# An antibody against the helical face of Alsin

A tyrosine on a helix of human Alsin (ALS2) meets all three heavy-chain CDR loops of the starting antibody Fv. Around it lie leucines, histidines and several positively charged side chains.

Target sequence: GYIASLHELATTERRFYSKLSDIKSQILRPLLSLENLGTTTTVQLLQEVASRFSKLCYLIGQHGASLSSFLHGVKEARSLVILKHSSLFLDSYTEYCTSITNFLVMGGFQLLAKPAIDFLNKNQELLQDLSEVNDENTQLMEILNTLFFLPIRRLHNYAKVLLKLATCFEVASPEYQKLQDSSSCYECLALHLGRK

Starting design: VH: EVQLVESGAEVKKPGSSVKVSCKASGGTFSDYAISWVRQAPGQGPEWMGYIIPIFDTAEYAPKFQGRVTITADDFAGTVYMELSSLRSEDTAMYYCARESYWGDYFDYWGKGTTVTVSS VL: QSVLTQPPSVSAAPGQKVTISCSGSSSNIGDNYVSWYQQLPGTAPKLLIYDNNKRPSGIPDRFSGSKSGTSATLGITGLQTGDEANYYCGTWDSSLSAGYVFGGGTKLTVL

The two are predicted to dock like this:
Amino acid sequence: GYIASLHELATTERRFYSKLSDIKSQILRPLLSLENLGTTTTVQLLQEVASRFSKLCYLIGQHGASLSSFLHGVKEARSLVILKHSSLFLDSYTEYCTSITNFLVMGGFQLLAKPAIDFLNKNQELLQDLSEVNDENTQLMEILNTLFFLPIRRLHNYAKVLLKLATCFEVASPEYQKLQDSSSCYECLALHLGRK
Amino acid sequence: EVQLVESGAEVKKPGSSVKVSCKASGGTFSDYAISWVRQAPGQGPEWMGYIIPIFDTAEYAPKFQGRVTITADDFAGTVYMELSSLRSEDTAMYYCARESYWGDYFDYWGKGTTVTVSS
Amino acid sequence: QSVLTQPPSVSAAPGQKVTISCSGSSSNIGDNYVSWYQQLPGTAPKLLIYDNNKRPSGIPDRFSGSKSGTSATLGITGLQTGDEANYYCGTWDSSLSAGYVFGGGTKLTVL
């Protein structure tokens, strides 16, 4: 039912947050702390990726905490944030995906200086675990691609959960229509960003 | 460019309460952690707590727990800080500050507003 | 007093270099990233350094930061009279009552 679907959303949101948080803390922040990363342009594009990634990570973490607080009765939450503030979430995903696409089109991780490439190679096992790539023969650059495009999969999950929540209401109700419209927005964005 | 503006200066008596507001212009506000930081004359800044308006999530520094309440009005784009049971030691400049998504630091600060507690 | 300890004052002549120290513990500087804030007389603090050693856009490269163990250092070269200000380190404290902590401040005088 409705509560069961919210538990699913909360659990999967915290799991997704944990993954993004690990990527930020174990990969992005150490990488960007290196003294020589590459050309000025490459570094600026990577910094933009990191900035937008951080915004997503922050929003997802707070969303998971908010859902948990509501479900444990600590706080009355009348609004589902991915519904009430859908434009902020949709814009944040779009901005992130644009940043990673721009970085990759300009050469991406291959244009980083040797210390940065060495760091990434040293952490290849961690990168593979975080990306959920099963084939041990997968190249580092493909692992990085898979890893940094994980957020698009999450948009599909939001669309699915919103539809599940909608089934708890009458088809003619305002609640049903709101949830279905929001689900369509998330799915449409996921399909659009997936074609990049 | 983001600008944060606190409400006007206040003069209060001991034992009363004060409520200070903070608005932003030129940027997004409601999806950031907005902190309140105070600074007594001749002293360093002191973090009081934060709120994230869209999640209605507030956390308070232990020193102020029980005396401070931070709230937000998403509709008005405004954050409020209320400090109760005022004492002379609460005389300070009060700032709102926006926390960065990247790390735990404040990338934008308001101009500040003075709260004076005297009898 | 302050969780983070800074010298109360430093001074140097125009064009010279100064360093400002910030001493903390494993639960703050040791485990967390350090930021530095500049407060010119009569103004609000302004972010000067984040992530131990990174400058926001608009901050000249004569400002630098570093961290070693539980200590952080702000470096300023090519001192100008406009650098006269109070300087504060800041960081998150990971101890049980998580919170942001600032140093007590260092007054820089340019003579």
């Amino acid at each position: 039912g409705y509560i069961a679907s919210l538990h699913e959303l909360a659990t999967t949101e915290r799991r997704f947050y944990s993954k993004l948080s690990d990527i930020k803390s174990q990969i992005l922040r150490p990488l960007l702390s290196l003294e020589n990363l590459g050309t000025t342009t490459t570094v600026q594009l990577l910094q933009e990726v990191a900035s937008r990634f951080s915004k997503l990570c922050y929003l997802i973490g707070q969303h998971g905490a908010s859902l948990s607080s509501f479900l444990h009765g600590v706080k009355e939450a009348r609004s589902l944030v991915i519904l009430k503030h859908s434009s902020l979430f949709l814009d944040s995903y779009t901005e992130y995906c644009t940043s990673i696409t721009n970085f990759l089109v300009m050469g991406g991780f291959q244009l980083l200086a040797k210390p940065a490439i060495d760091f990434l190679n040293k952490n290849q096992e961690l990168l593979q675990d975080l990306s959920e790539v099963n084939d041990e023969n997968t190249q580092l650059m493909e692992i990085l691609n898979t890893l940094f495009f994980l957020p698009i999969r999450r948009l599909h999950n939001y669309a699915k959960v919103l539809l599940k929540l909608a089934t708890c209401f009458e088809v003619a109700s305002p609640e049903y229509q709101k949830l279905q419209d929001s689900s369509s927005c998330y799915e449409c964005l996921a399909l659009h960003l997936g074609r990049k | 460019e983001v600008q944060l503006v606190e409400s006007g200066a206040e003069v209060k008596k001991p034992g009363s309460s004060v409520k200070v507001s903070c608005k932003a212009s030129g940027g997004t506000f409601s999806d950031y952690a907005i902190s309140w930081v105070r600074q007594a004359p001749g002293q360093g800044p002191e973090w009081m707590g934060y709120i994230i308006p869209i999640f209605d999530t507030a956390e308070y520094a232990p020193k102020f727990q029980g005396r401070v309440t931070i709230t937000a009005d998403d509709f008005a784009g405004t954050v409020y800080m209320e400090l109760s049971s005022l004492r002379s030691e609460d005389t300070a400049m009060y700032y709102c500050a926006r926390e960065s998504y990247w790390g735990d630091y404040f990338d934008y600060w308001g101009k500040g507003t003075t709260v004076t507690v005297s009898s | 007093q302050s969780v983070l300890t800074q010298p109360p004052s430093v001074s140097a002549a125009p064009g010279q270099k100064v360093t400002i120290s910030c001493s903390g513990s494993s639960s703050n500087i040791g485990d967390n990233y350090v930021s530095w804030y500049q407060q010119l007389p009569g103004t609000a603090p302004k972010l000067l350094i984040y992530d131990n050693n990174k400058r926001p856009s608009g901050i000249p490269d004569r400002f630098s930061g570093s961290k070693s163990g539980t200590s952080a250092t702000l470096g300023i070269t090519g001192l100008q009279t406009g650098d006269e200000a109070n300087y504060y380190c800041g960081t998150w404290d990971s101890s049980l009552s998580a919170g942001y902590v600032f140093g007590g401040g260092t007054k820089l005088t340019v003579l």

All structures and outcomes here come from computed predictions, not measurements. HC and LC mark the antibody's heavy and light chains, each numbered sequentially. Every design is made from, and compared with, the best one so far, called the parent.

At the start, HC Ala33, Ile52 and Tyr101 surround target Tyr58. HC Trp102 lies against target Lys24, Leu28, Arg29, Leu32 and Ala50. Salt bridges join HC Asp31 to target Lys55 and LC Asp51 to target Arg29.

## The rim of the interface

What happens when HC Y50G, HC E59K and LC Y100W replace residues in CDR-H2 and CDR-L3 that have no lasting contact with Alsin?

The combination is predicted to be harmless but no improvement, so the parent stays. None of the new residues engages the target, which may explain why removing a ring, reversing a charge and enlarging another ring have so little net effect.

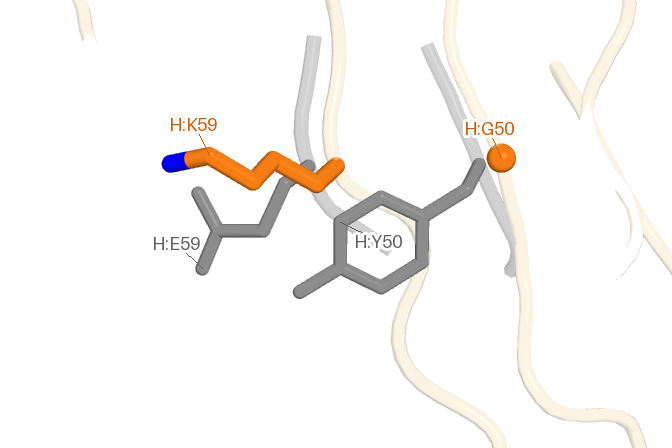
HC Y50G and E59K are shown with old side chains in gray and new in orange, with no target residue (blue in close-ups) near enough to draw. Only one of the repeated predictions is pictured each time, with dashes for its possible hydrogen bonds; the description keeps to bonds found in a majority of the models.

What if HC Y50G and E59K come instead with LC S94D, at a CDR-L3 serine that also stays clear of the target?

The modelled interface improves slightly, and this design becomes the parent. The three new residues make no steady contact with Alsin, so contacts do not explain the gain.

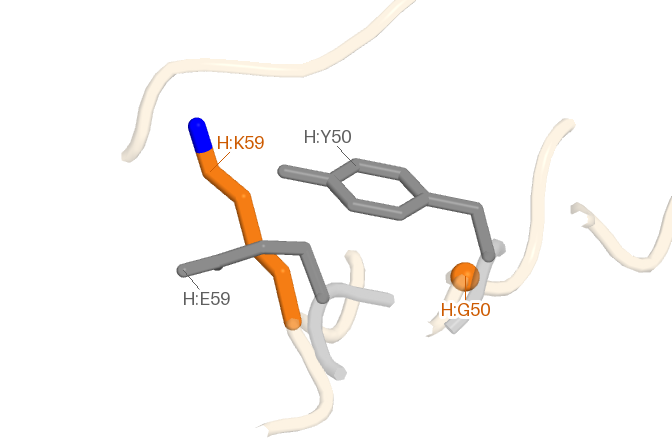
HC Y50G and E59K are shown, with no target residue in drawing range.

LC Lys54, in CDR-L2, rests against target Ser33. How does LC K54W fare alongside LC D94S, which reverts a residue outside the contact surface?

The pair is predicted to diminish binding and is dropped. LC Trp54 only grazes target Leu32 and Leu34, LC Ser94 has no partner, and HC Asp31 loses contact with target Leu88. A rigid indole may suit this edge less well than a flexible lysine, though the reversion could also contribute.

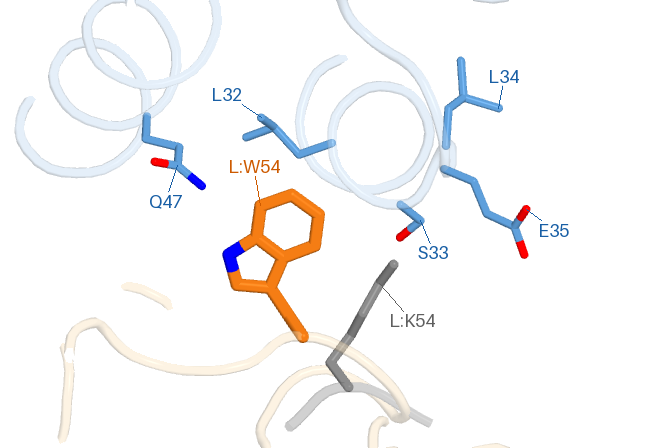
LC K54W is shown with target Leu32, Ser33, Leu34, Glu35 and Gln47.

## CDR-H2 and the surrounding loops

HC Ala33 touches target Tyr58, while HC Phe55 nestles among target Leu59, Gln62, His63, Val81 and Phe89. What do HC A33M and F55Y do together?

Predicted binding is about the same, and the parent is kept. HC Met33 makes a backbone hydrogen bond to target Tyr58. HC Tyr55 keeps target Gln62, His63 and Val81, loses Phe89, and hydrogen-bonds to the backbone of Leu59 and, through its own backbone, to Lys75.

Elsewhere, target Ser54 trades HC Tyr101 for HC Trp102, and hydrogen bonds from HC Asp74 to target His85 and from HC Tyr101 to target Lys24 disappear. Gains and losses plausibly cancel.

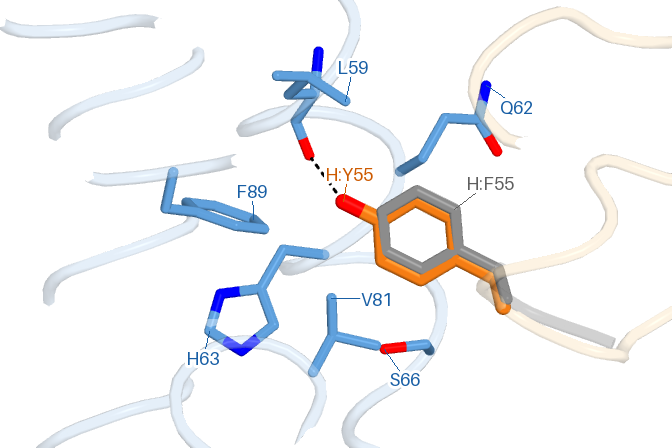
HC F55Y is shown among target Leu59, Gln62, His63, Ser66, Val81 and Phe89.

Neither HC Lys59 nor LC Asp94 holds a contact with Alsin. What follows from HC K59N with LC D94S?

This design is predicted to bind more weakly and is set aside. Neither new residue reaches the target. HC Asp74, in the framework, gains a salt bridge to target Lys84, while HC Ile54 loses target Leu88. The effect seems indirect and cannot be assigned to either mutation.

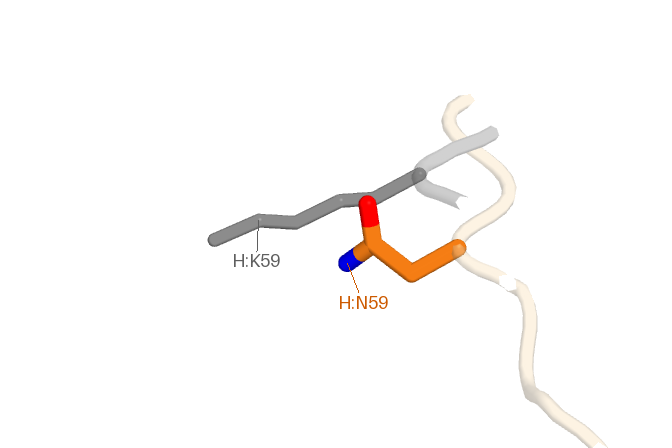
HC K59N is shown, with no target residue close enough to appear.

And if LC D94S is paired with LC S35H, at a CDR-L1 position that likewise has no target partner?

The modelled interaction gets slightly stronger, making this the parent, with HC Gly50, HC Lys59 and LC His35. Neither mutated residue contacts Alsin, but HC Trp102 now meets target Ser54, perhaps through a small adjustment of CDR-H3.

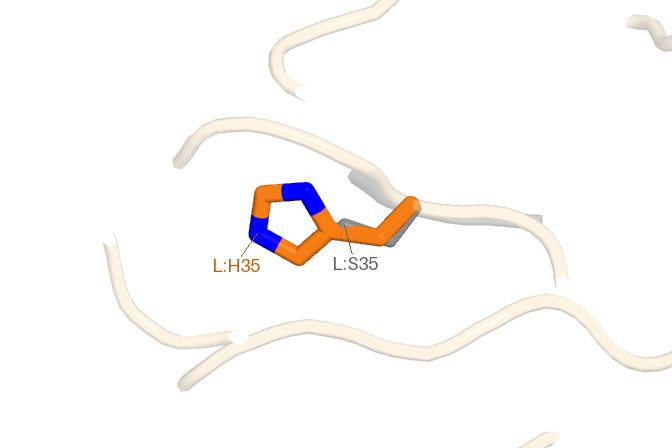
LC S35H is shown, with no target residue near enough to draw.

HC Ile52 lies against target Tyr58 and Gln62, and LC Tyr33 against target Arg29. What is the effect of HC I52V with LC Y33E?

The modelled interface holds about level, so the parent remains. The shorter valine keeps target Tyr58 but loses Gln62, and the glutamate only brushes target Arg29 despite their opposite charges.

Other contacts shift in ways that may balance out. HC Asp74 and Phe75 settle against target His85, with Phe75 also reaching target Lys84, while HC Asp31, Phe55 and Trp102 lose target Leu88, Phe89 and Ser54, respectively.

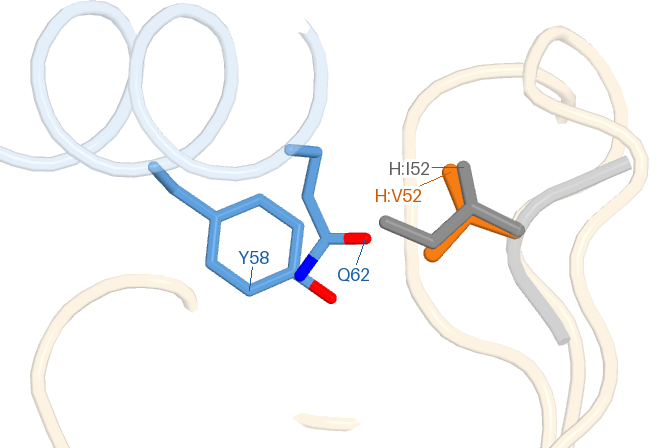
HC I52V is shown beside target Tyr58 and Gln62.

HC Gly50 and LC His35 both sit out of contact with Alsin. What comes of HC G50R with LC H35S?

The pair is predicted to be harmful, though with some doubt, and is not kept. HC Arg50 just skims target Tyr58 and Gln62, and LC Ser35 makes no contact. A long, charged side chain without a firm partner may be a cost, but so may the loss of LC His35.

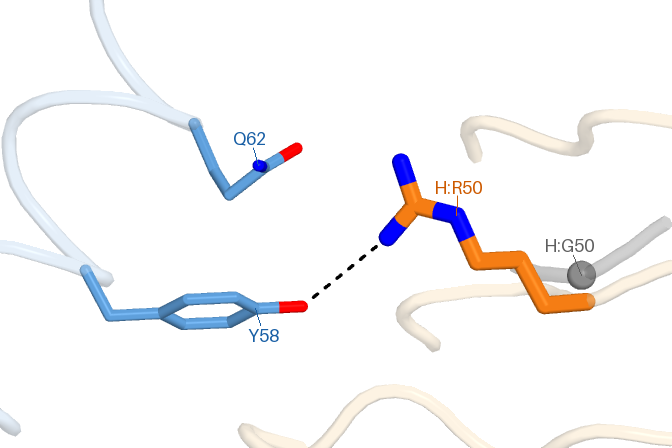
HC G50R is shown with target Tyr58 and Gln62.

What about HC G50W, HC K59N and LC H35S, all at residues with no stable target contact?

The modelled interface deteriorates, and the parent stands. Even the bulky tryptophan finds no partner on Alsin, and neither do the other two. The contacts leave this result unexplained.

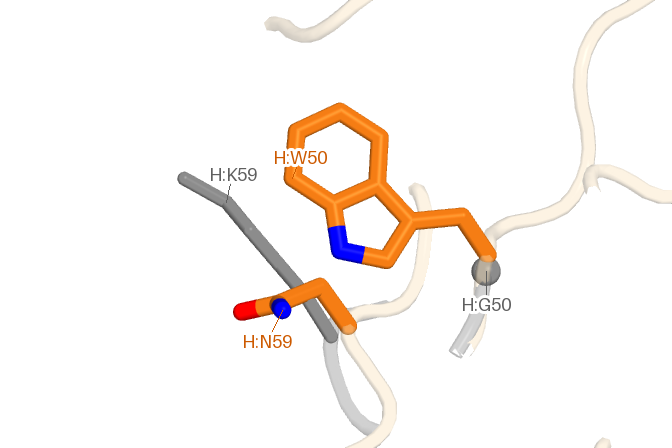
HC G50W and K59N are shown, with no target residue within drawing distance.

## CDR-L2 and target Arg29

LC Asp51 forms a salt bridge with target Arg29. What does LC D51W do on its own?

It is predicted to be harmless, with no clear gain, and is not carried forward. LC Trp51 leans on target Arg29 and Leu32. HC Asp56 gains a salt bridge to target Lys75, and HC Trp102 and Gly103 gain backbone hydrogen bonds to target Arg29 and Tyr58, respectively, while HC Phe55 loses target Phe89. Aromatic rings can lie favorably against arginine, so the new contacts may make up for the lost charge pair.

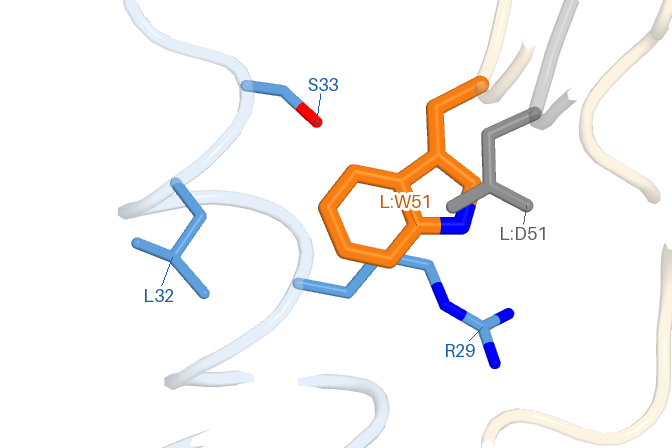
LC D51W is shown next to target Arg29, Leu32 and Ser33.

## CDR-H1 and its neighbors

HC Ser30, in CDR-H1, has no steady contact with the target, and neither does LC His35. How does HC S30R with LC H35S turn out?

The pair is predicted to boost binding, and this design becomes the parent. HC Arg30 hydrogen-bonds to target His85 and lies along Leu88. HC Asp74 also closes against target His85, while HC Trp102 loses target Ser54.

Arginine offers a long aliphatic stem for the leucine and a polar tip for the histidine, a reach that serine lacks. It is the likelier source of the gain, since LC Ser35 touches nothing on Alsin, although neither mutation is tested alone.

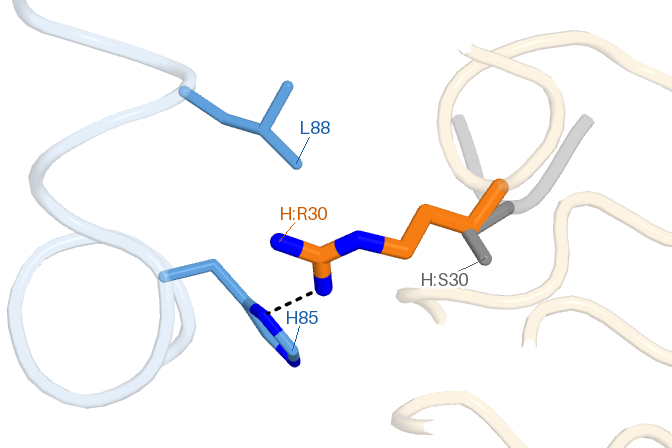
HC S30R is shown with target His85 and Leu88.

HC Arg30 now holds target His85 and Leu88, HC Asp56 grazes target Lys75, and HC Lys59 has no partner. What results from HC R30S, D56G and K59E?

The modelled interaction gets much weaker, and the parent is retained. HC Ser30 loses the arginine's contacts, HC Gly56 only skims target Glu76 and Arg78, and HC Glu59 stays out of contact. Losing the arginine probably matters, and glycine may also loosen CDR-H2 next to HC Phe55.

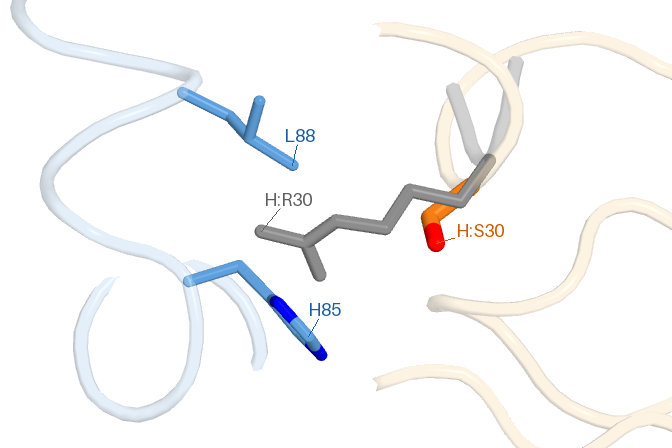
HC R30S is shown beside target His85 and Leu88.

HC Ile54 fits against target Val81, His85 and Leu88, HC Asp56 brushes target Lys75, and LC Lys54 hydrogen-bonds to the backbone of target Leu32. How do HC I54L, HC D56G and LC K54R fare?

The design is predicted to bind far more weakly and is dropped. HC Leu54 keeps target His85 and Leu88 but loses Val81, HC Gly56 makes no contact, and LC Arg54 touches target Leu32 without the hydrogen bond. HC Arg30 loses target Leu88, and HC Asp74 loses its salt bridge to target Lys84 and its hydrogen bond to His85. Altered branching or a more flexible loop may unsettle this whole patch, but the three effects cannot be separated.

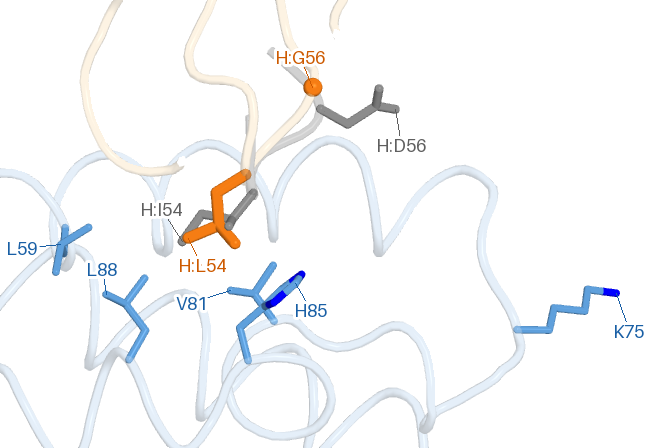
HC I54L and D56G are shown with target Leu59, Lys75, Val81, His85 and Leu88.

What if HC R30S, at the arginine touching target His85 and Leu88, comes with HC F106M and Y108V, at CDR-H3 residues that do not contact Alsin?

These mutations are predicted to diminish binding, so the parent stays. None of the new residues engages the target, and HC Ile54 loses target Leu88. This again fits a useful role for HC Arg30, though the two aromatic residues might also support CDR-H3 from within.

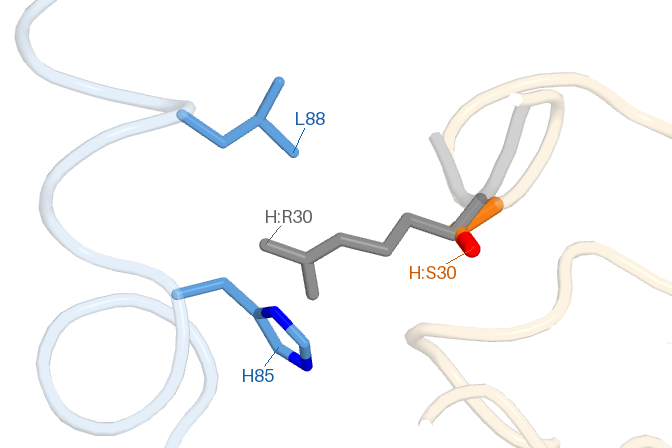
HC R30S is shown with target His85 and Leu88.

## The whole interface

The best design carries HC S30R, Y50G and E59K, with the light chain back at its starting sequence. It is predicted to bind far more tightly than the starting design, with moderate confidence in the modelled interface.

Final design: VH: EVQLVESGAEVKKPGSSVKVSCKASGGTFRDYAISWVRQAPGQGPEWMGGIIPIFDTAKYAPKFQGRVTITADDFAGTVYMELSSLRSEDTAMYYCARESYWGDYFDYWGKGTTVTVSS VL: QSVLTQPPSVSAAPGQKVTISCSGSSSNIGDNYVSWYQQLPGTAPKLLIYDNNKRPSGIPDRFSGSKSGTSATLGITGLQTGDEANYYCGTWDSSLSAGYVFGGGTKLTVL

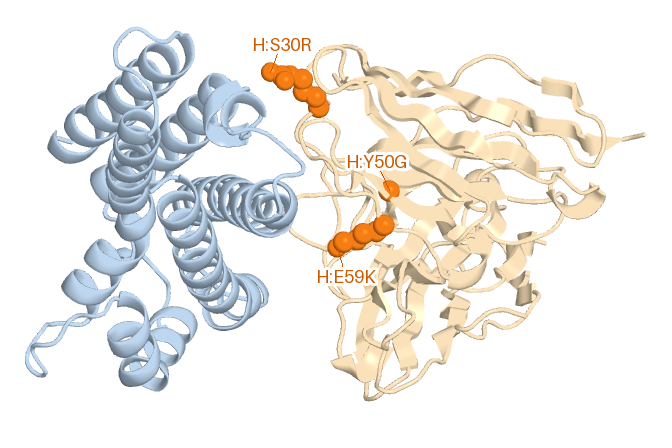
The final complex is shown with the target in pale blue, the binder in pale orange and the side chains that differ from the start as orange spheres.

The predictions favor an aromatic and aliphatic core on Alsin's helices. HC Tyr101 and Ile52 flank target Tyr58, HC Trp102 covers the patch around target Leu28 and Leu32, and HC Phe55 sits by target His63, Val81 and Phe89. The two CDR-H3 residues are never varied, so their importance is inferred from contacts. Valine at HC 52 and tyrosine at HC 55 appear tolerated in the combinations tried.

Around that core, the predictions favor a long side chain with a hydrogen-bonding tip at HC 30 and isoleucine at HC 54, both facing target His85 and Leu88. Aspartates at HC 31 and HC 74 pair with target Lys55 and Lys84, and target Arg29 accepts either aspartate or tryptophan at LC 51.

The models disfavor designs that shorten HC Arg30, put glycine at HC 56, replace HC Lys59 or LC Lys54, or swap HC Gly50 for tryptophan or, less certainly, arginine. Each of these cautions rests on mutations made in combination.